# Side-chain substitutions in a minibinder against a cupin domain

Target sequence: MNTSTNEKGKITTRDFYQKATSPVVTIPENLIHHDVEQKDADFTEIARPPFFIADLPSKTMAVTVGTLQPAQQSGRHRHSYETIMYIIAGEGFTMIEDVKVDWKAGDAVYVPVWSWHYNVNTNQINMAKYVSCDNAPLLHAVGLAMFEPAP

Starting binder sequence: RPLTLEELAERAREVARELAEAGKVDAEEMRRSAERFIEEVEEFARTGRRRLLLEIPLKTGDGRRLIFVAYRSSPEEILENAIKSLENILRSN

Folding the sequences together gives this model.
Amino acid sequence: MNTSTNEKGKITTRDFYQKATSPVVTIPENLIHHDVEQKDADFTEIARPPFFIADLPSKTMAVTVGTLQPAQQSGRHRHSYETIMYIIAGEGFTMIEDVKVDWKAGDAVYVPVWSWHYNVNTNQINMAKYVSCDNAPLLHAVGLAMFEPAP
Amino acid sequence: RPLTLEELAERAREVARELAEAGKVDAEEMRRSAERFIEEVEEFARTGRRRLLLEIPLKTGDGRRLIFVAYRSSPEEILENAIKSLENILRSN
């Protein structure tokens, strides 16, 4: 017998599939952000490499573009939201606490919650570029988004 | 039932005052940073312009700050989320 639940009463799999009409889908006006880097950087007040936030209506996920010039490194920081970086171009490493994670274009890096980290472009000629995906918007919504720069 | 922007700003100021008085963060910085944040959100409401990254520095000696990313969020949503964050800090003991 294939019931989708094993609860009290006589619930069948059909009950779940007949339970609801499709929910009303709301389509926001801004489904695309063209040329995310064609703007002033979203973080310019501290001596850190610029990054650019994709301005999309996600309630749970954020996407940012980070760029490191030759030999440049980011500031060291930690935050309550976890991050996955995907490397678009270049090579370098991310220090995560005491763990050195070498990367190159095509690689993905996981940055754990609250880990101290910074990114380094080890190439002396070419830039590095990466996309970071994080759940900071979800943490905003529950009041748990926290950021701490290194002293 | 939904609070207006003005009511949310007032609530945010109230929670920031309570937090400053509770001794969990630097009182003077908490008041100052909360007011700057609220004013920035109010400016966003008036002009439609905002930074995508907004912060409330807490200055408890560790440089921590609350981070808000304004992804097509309304000024009201931004204040609601900030109030939740401040309340969570206030209740953390």

The target was a cupin domain-containing protein from Bacteroidota, and the binder a 93-residue minibinder. The site comprised the target's stretch from Ala136 to Pro149, a loop bearing Phe43 and Ile46, and the region around Ile53 and Asp55. The starting binder met it with two strands, their neighbouring loops and its third helix. All structures and binding effects described here were inferred by computation, and none was observed experimentally.

## 1. Position 69

Isoleucine in place of Val69, on the binder's second strand, appeared in the model to leave binding unaffected. Valine had rested on the target's Ile53, whereas isoleucine lay against Phe43, Ile46 and Phe147. Both kept a backbone hydrogen bond to the target's His140, so the change apparently exchanged comparable hydrophobic contacts. It was not retained.

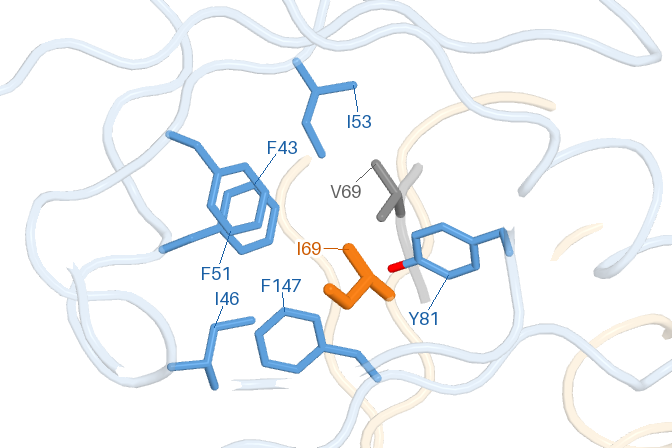
Isoleucine (orange) in place of Val69 (gray), with target residues in blue, including Phe43, Ile46, Ile53 and Phe147. These views use one predicted model apiece and draw its polar contacts as dashes; a bond that most other predictions lack is treated as absent in the text.

## 2. Position 65

Given lysine in place of Arg65, also on the second strand, the variant was expected to bind less well than the best design so far. Arginine had lain against the target's Phe147, with a hydrogen bond between their backbones. Lysine only grazed that region, the binder shifted, and its Arg50 lost a salt bridge to the target's Asp55. Conserving the charge was evidently insufficient, and arginine stayed.

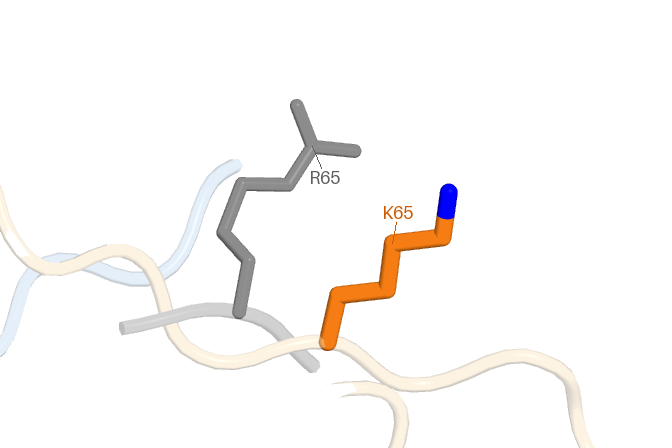
Lysine in place of Arg65, with no target residue near enough to draw.

## 3. Positions 52 and 53

The modelled interface with isoleucine in place of Leu52 and valine in place of Leu53 was much less stable. These first-strand leucines had covered the target's Ile53 and Asp55, and its Phe43, respectively. Isoleucine found no lasting partner, valine scarcely reached the target's Ile46, and the binder's Arg72 lost its salt bridge to Asp55. Branching near the backbone may have fitted poorly, but neither substitution could be blamed individually. Both were discarded.

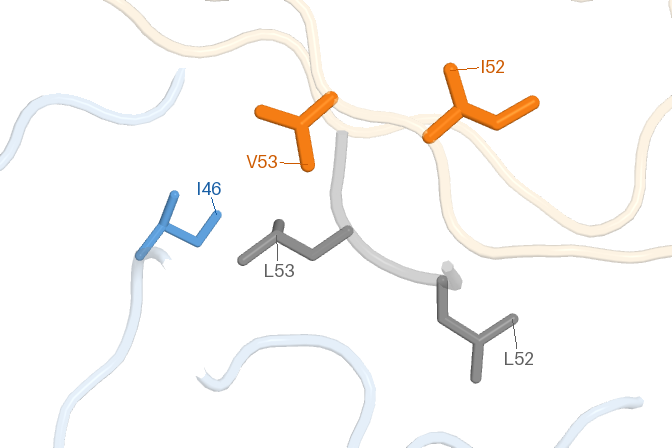
Isoleucine and valine in place of Leu52 and Leu53, with the target's Ile46.

## 4. Position 88

The predicted outcome for leucine in place of Asn88, compared with the best design so far, was a large loss. From the third helix, asparagine had hydrogen-bonded to the target backbone at Val142 and Gly143. Leucine's side chain cannot form such bonds, and it merely brushed this segment as the binder shifted. The exposed backbone probably needed a polar partner, and asparagine was kept.

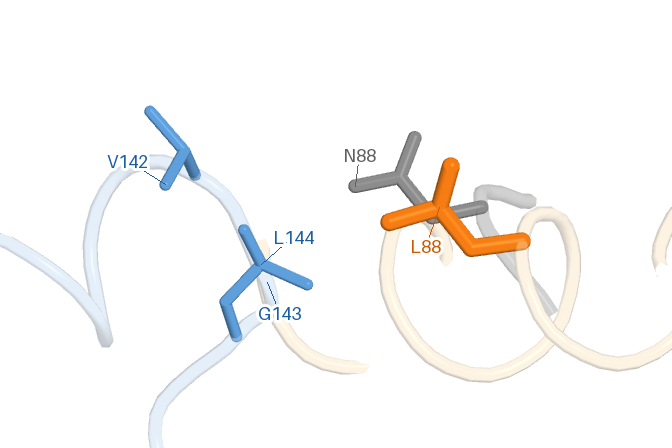
Leucine in place of Asn88, beside the target's Val142, Gly143 and Leu144.

## 5. Position 89

Glutamate in place of Ile89, on the same helix, was predicted to be highly detrimental to binding. Isoleucine had touched the target's Met146, but the variant could not be placed reliably on the target. A charge beside this nonpolar surface may have been costly, although no dependable geometry supported that inference. The substitution was dropped.

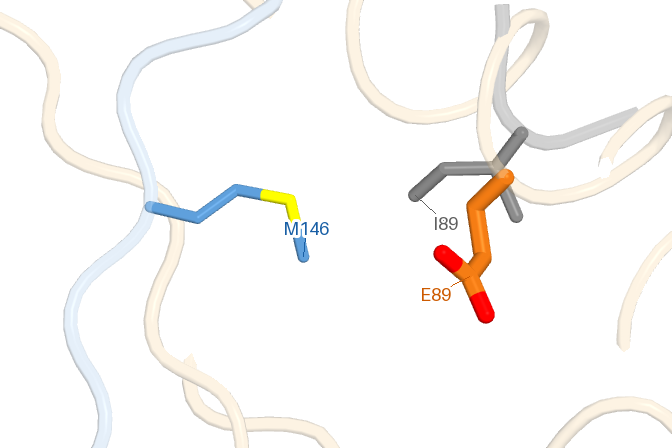
Glutamate in place of Ile89, with the target's Met146.

## 6. Position 50

Lysine in place of the binder's loop residue Arg50 was modelled next, and appeared to leave binding about the same. Arginine had formed a salt bridge with the target's Asp55, while lysine made no persistent contact. That ion pair therefore seemed to contribute little, as is common where water competes for charges. The starting design remained in use.

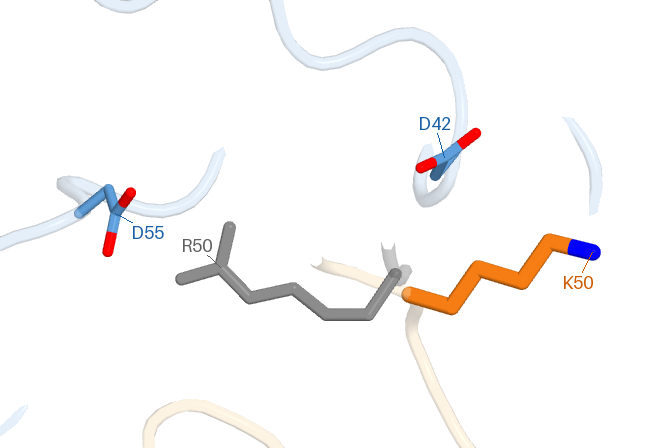
Lysine in place of Arg50, with the target's Asp42 and Asp55.

## 7. Positions 52 and 89

Given alanine in place of Leu52 and leucine in place of Ile89, the variant was expected to surpass the best design so far in binding. Alanine gave up contact with the target's Ile53 and Asp55 and only skimmed Phe43, while leucine had no stable hold on Met146. These contacts did not explain the gain, and neither substitution was tested alone. The original contacts at both positions were evidently dispensable, and the pair was carried forward.

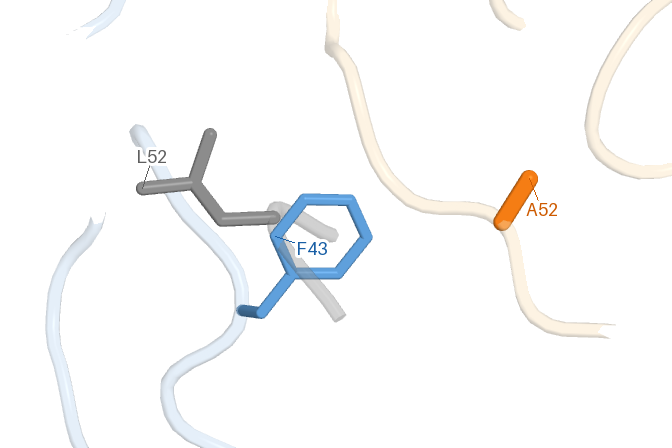
Alanine in place of Leu52, with the target's Phe43.

## 8. Position 84

With leucine in place of Lys84, on the third helix, the predicted interface was about as stable as before. Lysine's hydrogen bond to the target backbone at Ala141 gave way to packing against Val142 and Gly143. Nonpolar contact plausibly compensated for the lost bond, but the substitution was not adopted.

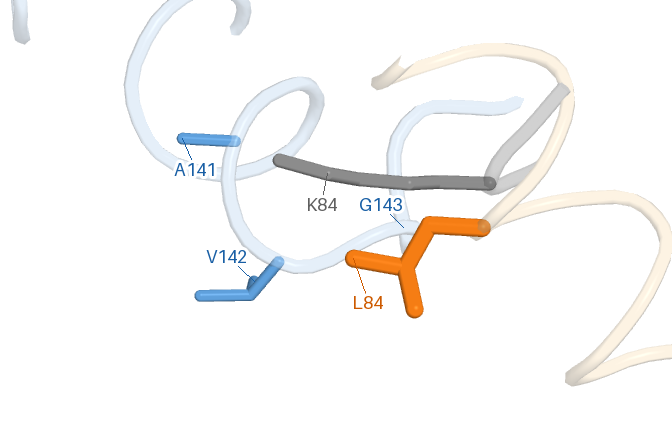
Leucine in place of Lys84, beside the target's Ala141, Val142 and Gly143.

## 9. Position 68

The computed binding outcome for isoleucine in place of Phe68, against the best design so far, was a gain. On the second strand, phenylalanine had leaned on the target's His140, whereas isoleucine met Met146. The binder's Arg72 also gained contact with the target's Asp55. A compact aliphatic side chain with a preference for strands may have suited the methionine surface, and it was carried forward.

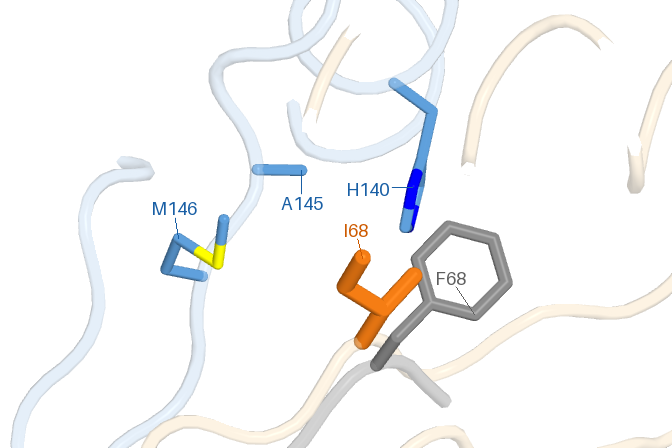
Isoleucine in place of Phe68, with the target's His140, Ala145 and Met146.

## 10. Position 53

Arginine in place of Leu53 was predicted to be roughly neutral for binding. Leucine had by then been resting on the target's Ile46, while arginine lay along the target's Ile53 and hydrogen-bonded to its Tyr81. The binder shifted, gaining a backbone bond from Val69 to the target's Ala145 but losing contacts with Phe43 and Met146. Gains and losses seemingly cancelled, and leucine stayed.

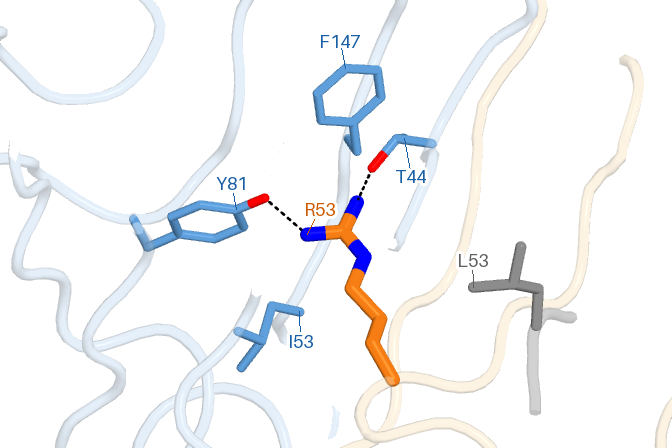
Arginine in place of Leu53, with the target's Thr44, Ile53, Tyr81 and Phe147.

## 11. Positions 53 and 81

Tryptophan in place of Leu53 and tyrosine in place of Asn81, modelled together, appeared to make little difference to binding. Tryptophan left the target's Ile46 for its Phe51 and Ile53. On the third helix, tyrosine preserved asparagine's contact with the target's His140 and added Ala141. The binder again shifted and lost contacts with Phe43 and Met146, perhaps offsetting the added aromatic surface. Neither substitution was kept.

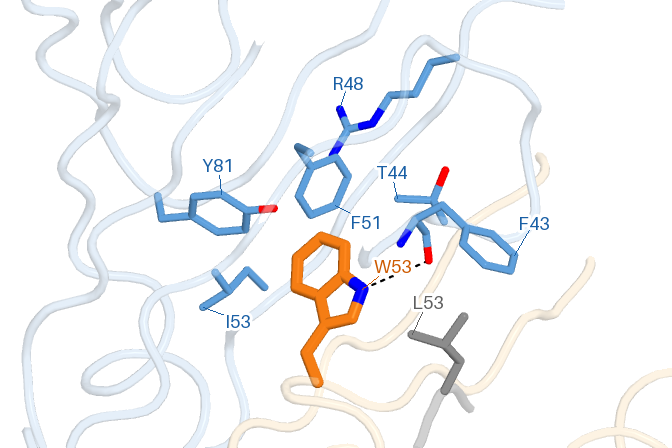
Tryptophan in place of Leu53, among target residues including Phe43, Phe51 and Ile53.

## 12. Position 85

Given glutamine in place of Ser85, the variant was expected to fall short of the best design so far in binding. From the third helix, serine had sat against the target's Gly143 and hydrogen-bonded to its backbone. Glutamine bonded instead to His140 and the Ala145 backbone, but the binder's Arg51, Leu53 and Ile56 lost their hold on the target's Phe43, Ile46 and Met146. The longer side chain may have disturbed a close fit, and serine was retained.

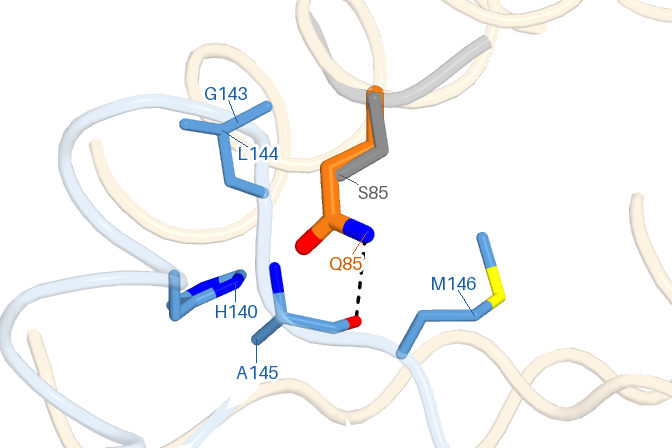
Glutamine in place of Ser85, near the target's His140, Gly143 and Ala145.

## 13. Positions 64 and 69

After glutamate was put in place of Arg64 and aspartate in place of Val69, the interface was predicted to be far less stable, with no trustworthy placement of the binder. The loop arginine had paired with the target's Glu148, despite lying near Arg78, and valine had made a backbone bond to His140. Repulsion from Glu148 or burial of the aspartate could each have been responsible. Both substitutions were discarded.

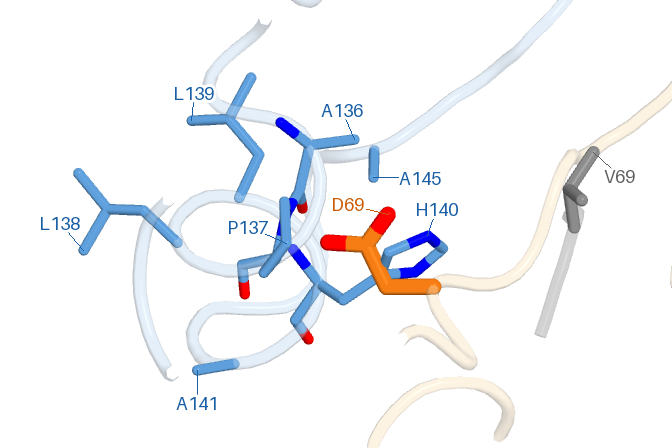
Aspartate in place of Val69, overlaid on the earlier pose near the target's Pro137, His140 and Ala145.

## 14. Position 56

For arginine in place of Ile56, the predicted outcome relative to the best design so far was a large loss. This first-strand isoleucine had packed against the target's Met146, but arginine made no lasting contact. The binder shifted, and its Leu66 also left Met146. A long, charged side chain probably could not maintain this hydrophobic cluster, and isoleucine stayed.

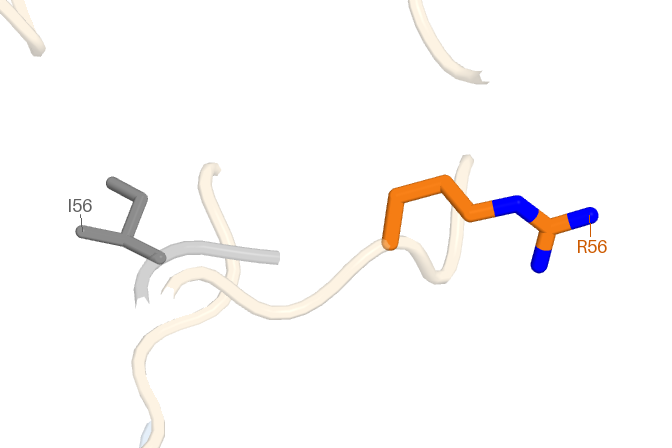
Arginine in place of Ile56, with no target residue near enough to draw.

## 15. Positions 84 and 85

Arginine in place of both Lys84 and Ser85 was predicted to be strongly detrimental to binding. Arg84 preserved lysine's bond to the target's Ala141 backbone, whereas Arg85 lay on Gly143 and Leu144 without serine's hydrogen bond. Contacts with the target's Phe43, Ile53 and Met146 were lost elsewhere. Crowding at position 85 would agree with the glutamine result, though this pair could not establish it. Neither was retained.

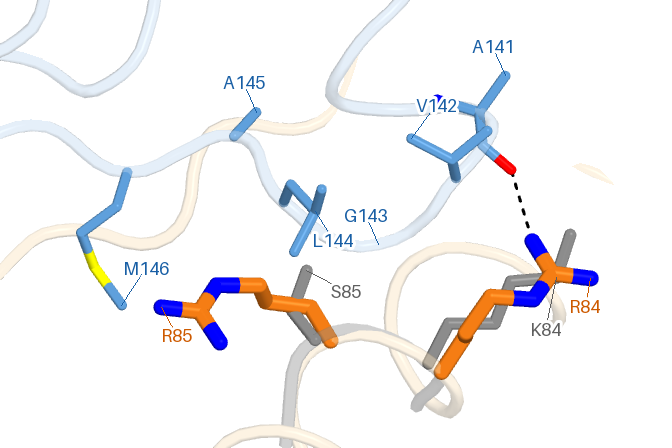
Arginines in place of Lys84 and Ser85, along the target's Ala141 to Met146.

## 16. Positions 56 and 71

Methionine in place of Ile56 with arginine in place of Tyr71 appeared, when modelled, to impair binding. Methionine failed to keep isoleucine's contact with the target's Met146, although the binder's Leu89 gained one. In the loop after the second strand, arginine touched the target's Pro137, whereas tyrosine had covered Ile53. Either loss of packing could have mattered, and both substitutions were dropped.

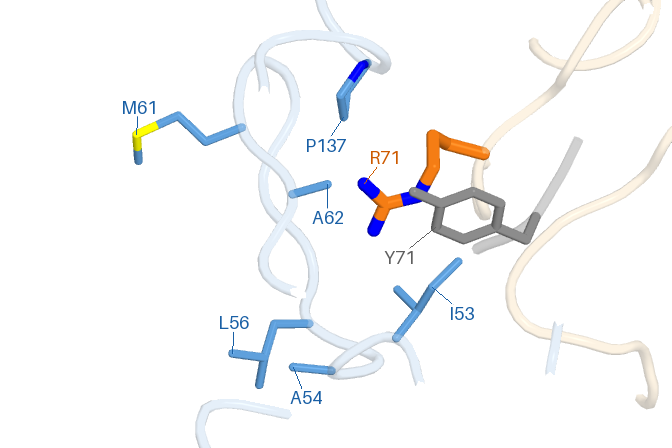
Arginine in place of Tyr71, with target residues including Ile53, Ala62 and Pro137.

## 17. Position 73

Given glycine in place of Ser73, the variant was expected to bind better than the best design so far. Neither loop residue made sustained contact with the target. Elsewhere, the binder's Arg51 gained a salt bridge to the target's Asp42 and contact with Ile53, though it also approached the like-charged Lys39, and some packing on Ile46 and Asp55 was lost. Glycine's backbone freedom may have let the binder settle differently, an indirect effect at most. The substitution was kept.

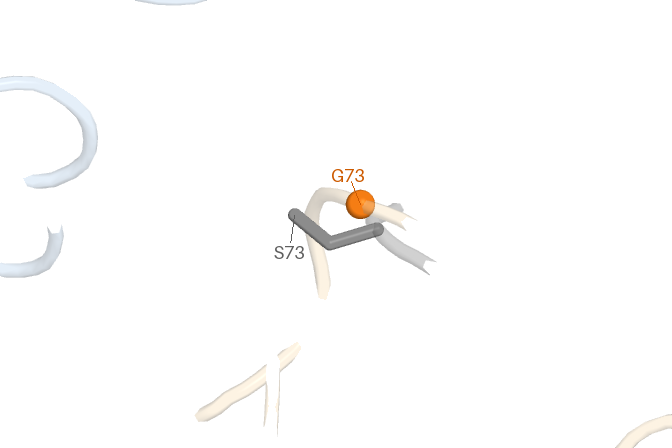
Glycine in place of Ser73, with no target residue near enough to draw.

## The resulting design and the target's preferences

The best design overall carried Ala52, Ile68, Gly73 and Leu89. It was predicted to bind far better than the starting design, with a confidently modelled interface.

Final binder sequence: RPLTLEELAERAREVARELAEAGKVDAEEMRRSAERFIEEVEEFARTGRRRALLEIPLKTGDGRRLIIVAYRGSPEEILENAIKSLENLLRSN

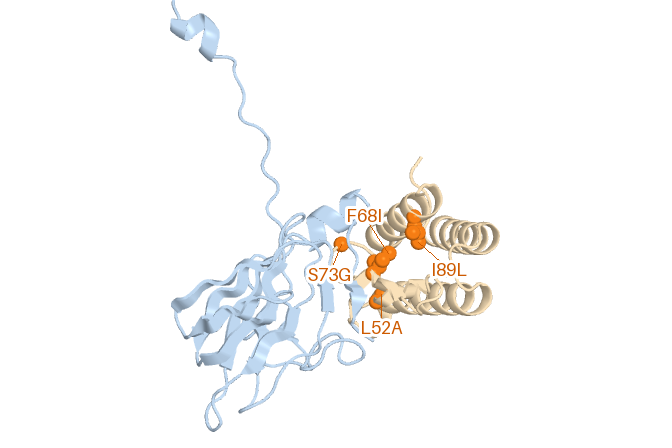
The final complex, with the target pale blue, the binder pale orange and side chains differing from the start as orange spheres.

The predictions favored aliphatic side chains at binder positions 56, 66 and 68 around the target's Met146, and nonpolar residues at 67 and 69 against Phe147, with backbone bonds to Phe147 and His140. The binder's Leu53 and Tyr71 covered the target's patch around Phe43 and Ile53. On the helix, the predictions favored a small serine at 85 and a hydrogen-bonding asparagine at 88, facing the target backbone around Gly143. The binder's Arg51, Arg64 and Glu77 supplied complementary charges to the target's Asp42 and Asp55, Glu148, and Lys59, respectively, although their individual value was not isolated.

Away from these anchors, the predictions favored glycine at binder position 73 and alanine at 52 paired with leucine at 89, while positions 50, 53 and 84 tolerated some variation. They disfavored arginine at 56, glutamate at 89, lysine at 65, longer side chains at 85, leucine at 88, and the combinations of acids at 64 and 69 or of isoleucine and valine at 52 and 53.